Side-chain swaps in a minibinder against a GTPase-associated protein 1 domain

The target is the GTPase-associated protein 1 N-terminal domain-containing protein from Planctomycetota, possibly a single domain of it.

Target sequence: MQVEQISYGSLKRRRMKGYQIIGKSPGVDATASSEFCKWAPSHNSLEVDSDGVAQDAWGLSFFPLSDYFYAVARSVHGGPEYSGRGGLAVVTTALVMSRKQLVAYEFHAVDAARTALALGNLILQIDRDETLPTVTLTRRPLSLQPPTSDFTDSKPPRLPGHAVNWIARETVSLLRDNRKIMIVGKCDPLPILTLMLDQLTPTERSETSFACGLKPSSRRDFRVQITQDPMTPKLQKELDRSGIAPIDVARVLVETK

Starting binder, the first template: MEEVIIDSRRLKGKNESSKVKAEKYKKILESQPGIKAKIIKEDDDEVEMILKGSDIKVIIKEI

Structure prediction before any mutation:
């Protein structure tokens, strides 16, 4: 099936400055483009693993653009920020999927992102053209191994399976209690998100915006966020003020032993 | 077995061979938990890889 796409980032064109839409396919209307800009991350917004390299950092997010369109977005570092501000520019490429297209994927945005990557999508970089082609997805998700099955001795999981399961179940419980959640602490985000989505109905998934690999935001209306930074008193106060329910990974590890 | 064909011209790497582009792509895929790829055939024009445990073959070539 043909899927629209959009790209957002910092532009090196002489007539345009700052973060903006840098490319989109023809079926992405002005309303969807404007809404995408409100959700997309800007300069210095990717989390870098303390053991990792900034160039390897990536984020994944899912959010509504309208009653009918949704974004499945992957964010990466693109290169030095052109304004001389320092650090690396952030480039976000997203599938713009209709409700009908997401019904074929049961609104499982992690499966949609992983399928898109396996099909060579969400990785294209543009250097000057603002018109992007549509991309081809399979009508159903590819049969990929689940994120929970791929750990080895050389790449062990950051959390034991019972902690991942507990975090996913607690997140689902809080979502059903109409809460926004921030999972705080070092973890593997995709196993958690996959187990969370697996427990939700497709309707509940359609209402569950999420982000991982991005620095925390109280301004973007994500229902679930995952940050690798440890819990601090400052973050706790900010979450309390914002009405966001914390799940402190360090506390979970102590209490679920 | 499912087959996926990727036009190598769509992959990042101006003036790079399909082999170099495929190695970069493999690194991106394997950054996702539950995706492992093994190159089973490669030359300058075409790379084939299997997504292990998923019965999927990815073919990277110029279309």
């Amino acid at each position: 099936m043909q899927v629209e796409q959009i790209s957002y980032g910092s532009l090196k064109r002489r007539r345009m400055k700052g973060y903006q839409i840098i490319g989109k396919s023809p079926g992405v209307d002005a309303t969807a483009s404007s809404e995408f800009c409100k959700w997309a991350p800007s300069h210095n917004s990717l989390e870098v693993d303390s053991d990792g390299v900034a160039q390897d950092a990536w984020g994944l997010s899912f959010f509504p653009l309208s009653d009918y369109f949704y974004a499945v977005a992957r964010s990466v570092h693109g290169g030095p920020e052109y304004s001389g501000r320092g650090g690396l520019a952030v480039v976000t490429t997203a599938l713009v999927m209709s409700r009908k297209q997401l019904v074929a994927y049961e609104f499982h945005a992690v499966d949609a992102a992983r399928t898109a990557l396996a099909l060579g999508n969400l990785i294209l970089q543009i250097d000057r053209d603002e018109t992007l082609p549509t991309v081809t997805l399979t009508r159903r998700p590819l049969s990929l191994q689940p994120p929970t099955s791929d750990f080895t001795d050389s790449k062990p999981p950051r959390l034991p399976g019972h902690a991942v399961n507990w975090i996913a179940r607690e997140t689902v419980s809080l979502l059903r209690d109409n809460r926004k959640i921030m999972i705080v602490g070092k973890c593997d985000p995709l196993p958690i998100l996959t187990l969370m989505l697996d427990q939700l109905t497709p309707t509940e998934r359609s209402e569950t915006s999420f982000a991982c690999g991005l620095k925390p935001s109280s301004r973007r209306d994500f229902r679930v966020q995952i940050t690798q930074d440890p819990m601090t008193p400052k973050l706790q106060k900010e979450l309390d003020r914002s009405g966001i329910a914390p799940i402190d990974v360090a506390r979970v590890l102590v209490e679920t032993k | 077995m499912e087959e996926v064909i990727i036009d190598s011209r769509r992959l990042k790497g101006k003036n790079e061979s399909s082999k170099v582009k495929a190695e970069k792509y493999k690194k991106i895929l394997e950054s996702q938990p539950g995706i492992k790829a093994k190159i089973i055939k490669e030359d300058d024009d075409e790379v084939e890889m299997i997504l292990k445990g998923s019965d999927i073959k990815v073919i990277i070539k110029e279309i």

Every structure and effect described here is a prediction, and none rests on a binding measurement.

The first candidate carries P33R and is predicted to bind much more weakly than the template. Pro33, in the binder's first helix, lies against target Pro147 and Leu190, and its backbone hydrogen-bonds to target Arg114. With arginine, no reliable complex emerges. A positive charge may be poorly suited to this nonpolar spot beside a target arginine.

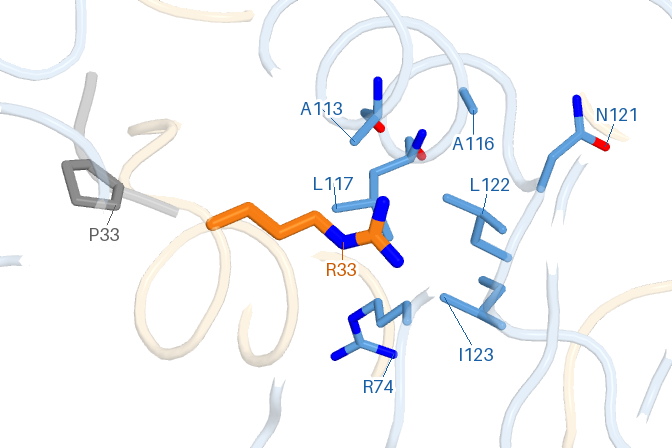
P33R overlaid on the template's pose near target Ala113, Leu117 and Arg74, with the old side chain gray, the new one orange and target residues blue. Here and below, any dashes link polar atoms that lie close in one sampled model; the text counts only contacts that most of the models share.

With L29Y, predicted affinity decreases sharply. Binder Leu29, in the same helix, rests against target Leu117, whereas the tyrosine candidate cannot be placed with confidence. The larger, more rigid ring probably does not fit where leucine does.

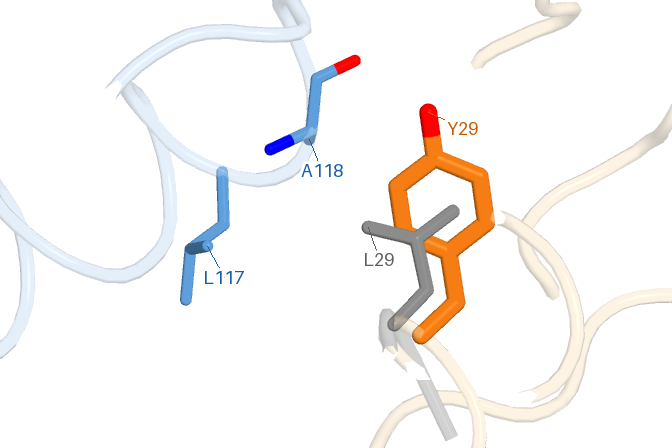
L29Y overlaid on the template's pose beside target Leu117 and Ala118.

The pair V4Y+G34I is computed to be favorable. On the binder's first strand, Val4 touches only target Leu119, while Tyr4 also reaches Thr138 and Leu142. In the loop after the helix, replacing Gly34 with isoleucine moves a backbone hydrogen bond from target Asp150 to Arg114. Binder Lys36 gains a salt bridge to target Asp153, although Gln32 and Pro33 give up some contacts. Broader nonpolar coverage may explain the gain, but neither swap is tested alone. This candidate becomes the template.

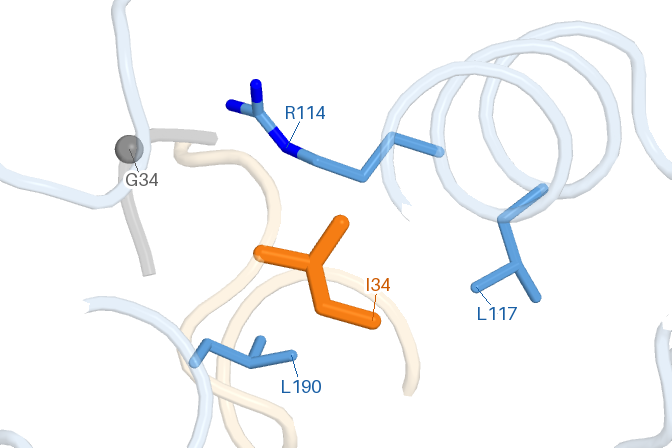
G34I near target Arg114, Leu117 and Leu190, with the old binder overlaid on the new pose.

For R10E+Q32E, the modelled interface deteriorates severely. In the template, the binder's loop residue Arg10 hydrogen-bonds to target Asn121, and its helix residue Gln32 lies against target Trp58 and Arg74. The candidate has no dependable pose. Reversing the charge at position 10 may remove a useful hydrogen-bond donor, though the two swaps cannot be separated.

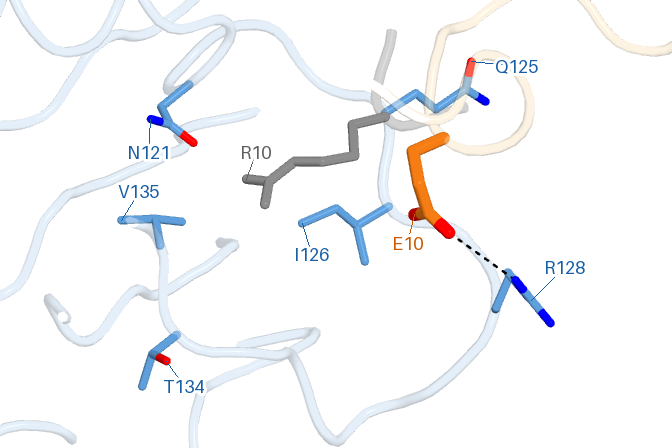
R10E with target Asn121, Gln125, Ile126 and Arg128.

Y25L+I34G is predicted to bind far more weakly. Tyr25, in the binder's helix, covers target Leu117, Gly120 and Ile123 and hydrogen-bonds to the backbone of Leu117, Ala118 and Gly120. Binder Ile34 bonds through its backbone to target Arg114. The model finds no convincing arrangement once both are replaced. The starting binder docks with Gly34, which casts suspicion on the loss of the aromatic ring without proving it responsible.

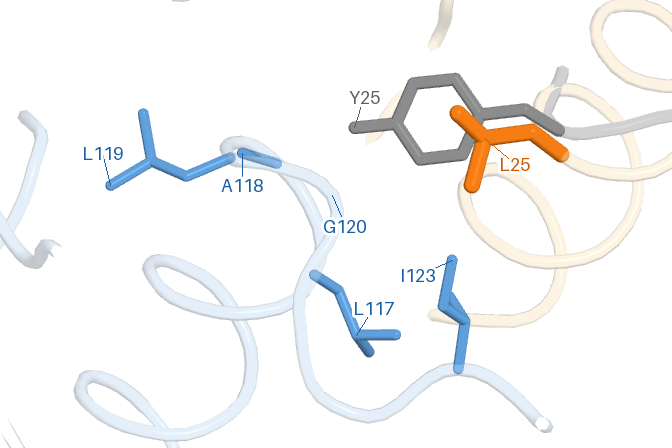
Y25L with the target stretch from Leu117 to Gly120 and with Ile123.

L11V+I28L is computed to be strongly unfavorable. The binder's loop residue Leu11 sits against target Ile123, whereas the shorter valine only grazes Leu124. In the helix, Leu28 makes fuller contact with target Ile123 than Ile28 does, and elsewhere the salt bridge from binder Lys36 to target Asp153 disappears. These modest changes do not readily explain so large an effect.

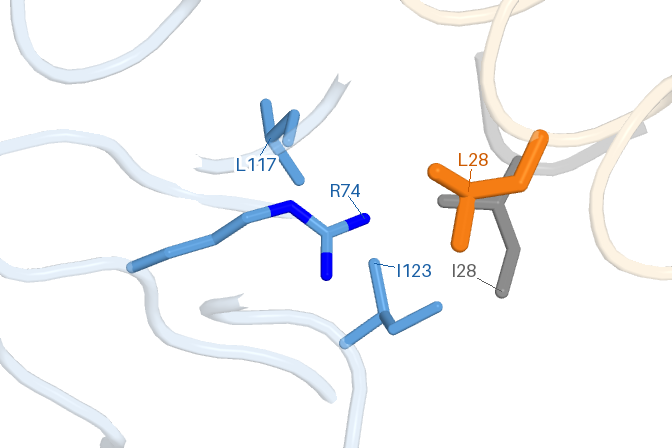
I28L with target Arg74, Leu117 and Ile123.

On swapping I6S, predicted affinity decreases steeply. Ile6, on the binder's first strand, covers target Leu119 and Gly120, and with serine the binding mode becomes uncertain. A small polar side chain presumably leaves this nonpolar surface uncovered.

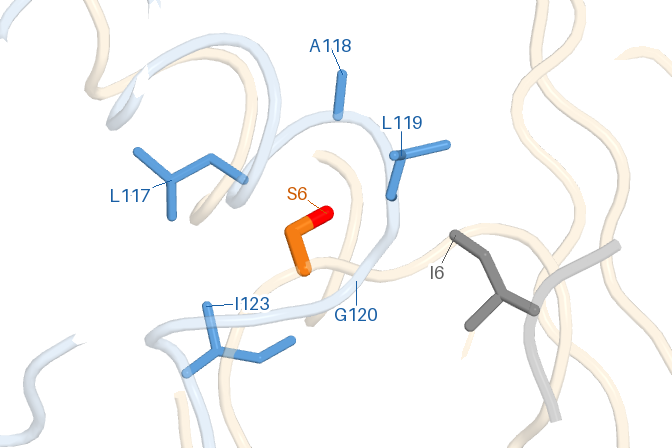
I6S overlaid on the template's pose near target Leu119, Gly120 and Ile123.

With S54L, the modelled interface deteriorates greatly. Ser54 lies in a binder loop, just brushing target Ser143 and Leu144, and the leucine candidate yields no trustworthy complex. Such light contacts offer little explanation, although leucine could crowd the target or disturb the loop.

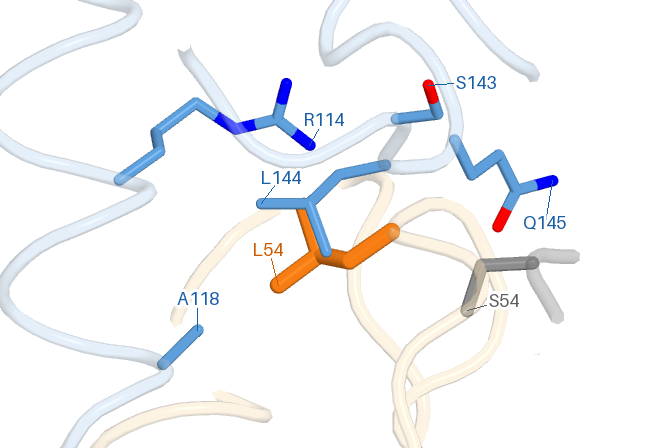
S54L overlaid on the template's pose near target Ser143, Leu144 and Gln145.

The candidate I6Y+K52I is predicted to bind much more weakly. Binder Tyr6 keeps target Gly120 but trades Leu119 for Ile123, and the loop swap at position 52 removes a faint contact with target Gln145. Binder Lys12 now meets target Ile126, while Tyr4 loses Thr138. The ring may shift the strand's seating, although K52I could also contribute.

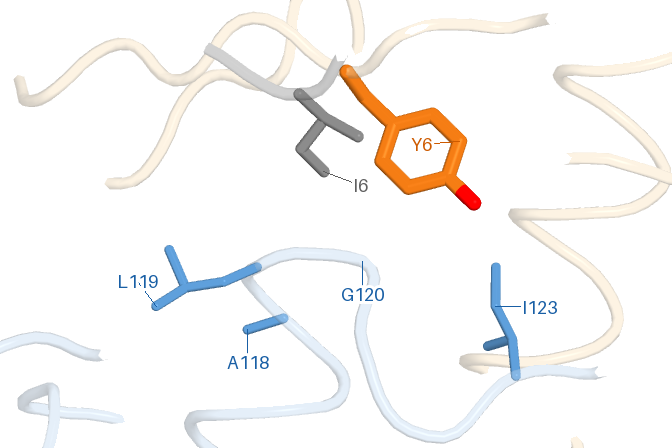
I6Y with target Ala118, Leu119, Gly120 and Ile123.

With V58L, predicted affinity increases. Position 58, on the binder's fourth strand, only skims target Ala118 with either side chain, and the one new contact is a backbone hydrogen bond from binder Arg10 to target Gln125. The local contacts do not explain the gain, which may come from better packing within the binder. Leu58 joins the template.

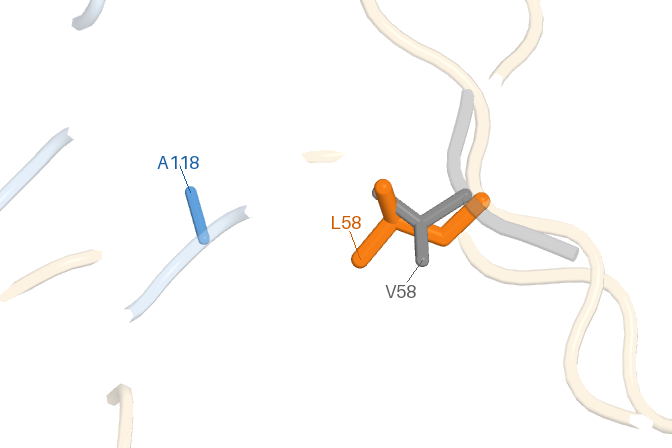
V58L beside target Ala118.

Y4I+L58F is computed to be highly unfavorable. Binder Ile4 retains only a trace of contact with target Leu119, giving up Thr138 and Leu142, while Phe58 presses more fully against target Ala118. Binder Pro33 and Ile34 gain contacts, but Ile6 leaves target Leu119 and Gly120, and Arg10 loses its bond to Gln125. The first strand appears to lose its hold, through the smaller residue at 4, the bulkier one at 58, or both.

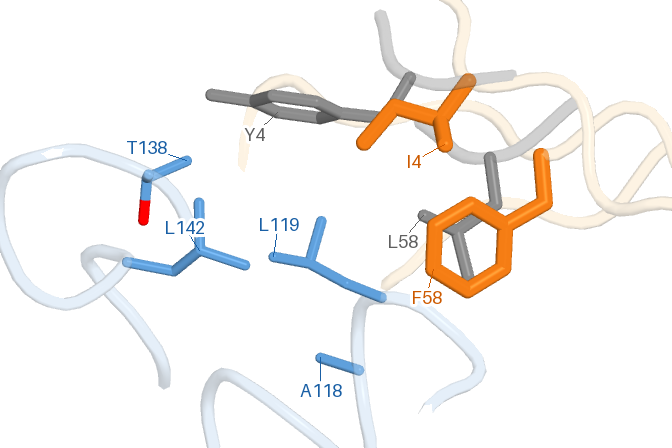
Y4I+L58F with target Ala118, Leu119, Thr138 and Leu142.

Y25F leaves predicted affinity essentially unchanged. Without the hydroxyl, binder residue 25 loses its hydrogen bonds to the target backbone, but the ring stays against target Gly120 and Ile123. Binder Arg10 gains a bond to the backbone of target Leu119. The hydroxyl therefore seems dispensable, and the template stays as it is.

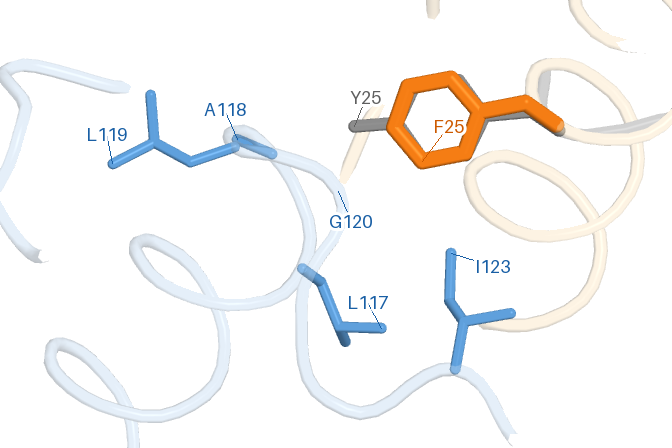
Y25F with target Leu117, Ala118, Leu119, Gly120 and Ile123.

For Y25F+P33M, the modelled interface improves greatly. Binder Pro33 touches target Arg114 and Leu117 in the template; Met33 keeps both, adds Ala113 and Leu190, and forms a backbone hydrogen bond to Arg114. Phe25 again lacks the hydroxyl's bonds but now covers target Leu117 and Ala118 as well as Gly120 and Ile123. Binder Leu29 gains target Ala118 as Ile35 loses it, and Ile34 reaches target Pro147 and Pro191. Since Y25F alone is neutral, the gain probably comes from methionine, perhaps helped by Phe25. Its flexible, uncharged chain seems to fill a site that does not accept arginine. Both swaps enter the template.

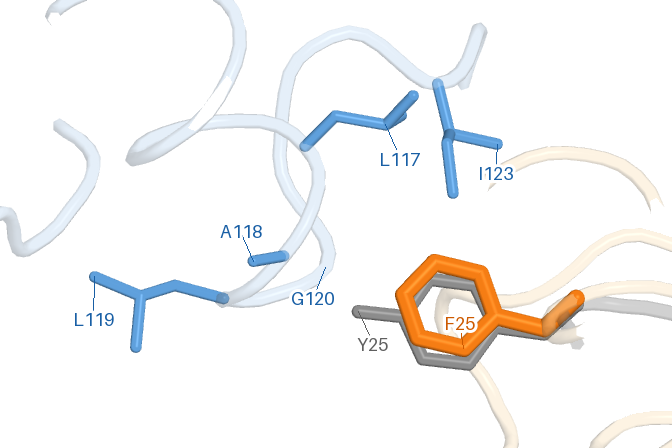
Y25F, from the Y25F+P33M candidate, with target Leu117, Ala118, Gly120 and Ile123.

With E30Q+Q32D, predicted affinity decreases. In the binder's helix, Glu30 has no lasting target contact, and Gln30 only brushes target Pro147 and Phe151. Asp32 stays against target Trp58 and hydrogen-bonds to it, but lacks the bond Gln32 makes to Arg74, perhaps because it is shorter. The links from binder Arg10 to target Gln125 and from binder Leu29 to target Ala118 also disappear. Either swap could be responsible.

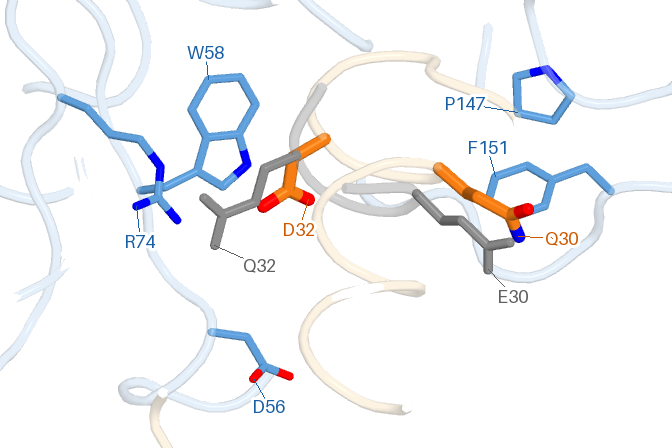
E30Q+Q32D with target Trp58, Arg74, Pro147 and Phe151.

R10W+I34L is computed to be unfavorable. Binder Trp10 lies against target Ile123 but forfeits the hydrogen bonds Arg10 makes with Leu119, Asn121 and Gln125. Binder Leu34 keeps target Arg114, Pro147 and Pro191 but loses Phe151. The new nonpolar contact apparently does not make up for these combined losses.

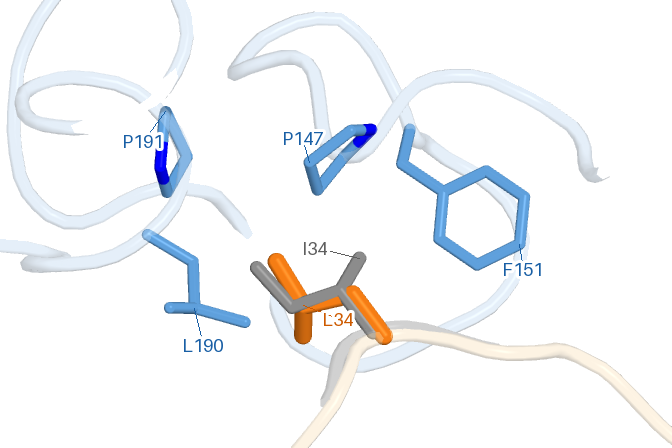
I34L with target Pro147, Phe151, Leu190 and Pro191.

The candidate Q32E+L58A is predicted to bind more weakly. Binder Glu32 remains against target Trp58 and turns the hydrogen bond with Arg74 into a salt bridge. Binder Ala58 no longer reaches target Ala118, nor does Leu29, and Tyr4 loses target Thr138 and Leu142. Shrinking residue 58 may loosen the support for these neighbors, although a cost from glutamate cannot be excluded.

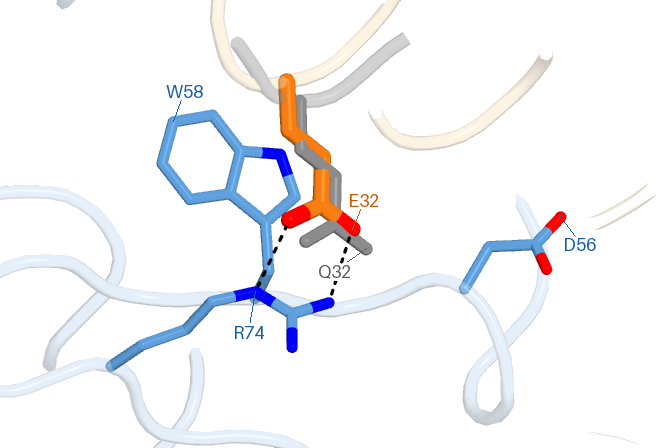
Q32E with target Asp56, Trp58 and Arg74.

The best design overall carries V4Y+Y25F+P33M+G34I+V58L. It is predicted to bind far more tightly than the starting binder, with a confidently modelled interface.

Final sequence: MEEYIIDSRRLKGKNESSKVKAEKFKKILESQMIIKAKIIKEDDDEVEMILKGSDIKLIIKEI

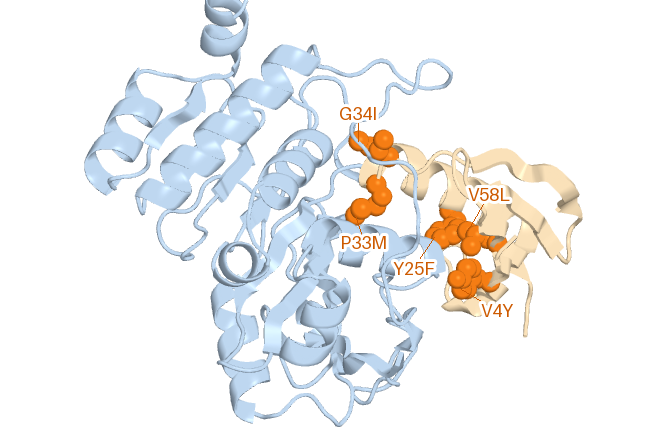
The whole final complex, with the target pale blue, the binder pale orange and side chains that differ from the start as orange spheres.

The predictions favor close nonpolar coverage of the target from Ala113 to Ile123, supplied by binder Ile6, an aromatic ring at 25, Leu29 and especially Met33. On the flanks, they favor Tyr4 against target Thr138 and Leu142, and Ile34 against target Pro147, Phe151 and Pro191. They also favor leucine over valine at binder position 58. The best design keeps Arg10 as a hydrogen-bonding partner for target Leu119, Asn121 and Gln125, and Gln32 beside target Trp58 and Arg74, though the evidence for positions 4, 10, 32 and 34 comes only from paired swaps. The predictions argue against arginine at 33, tyrosine at 29, serine at 6 and leucine at 54, and more tentatively against tyrosine at 6, leucine at 25, acidic residues at 10 or 32, and alanine or phenylalanine at 58.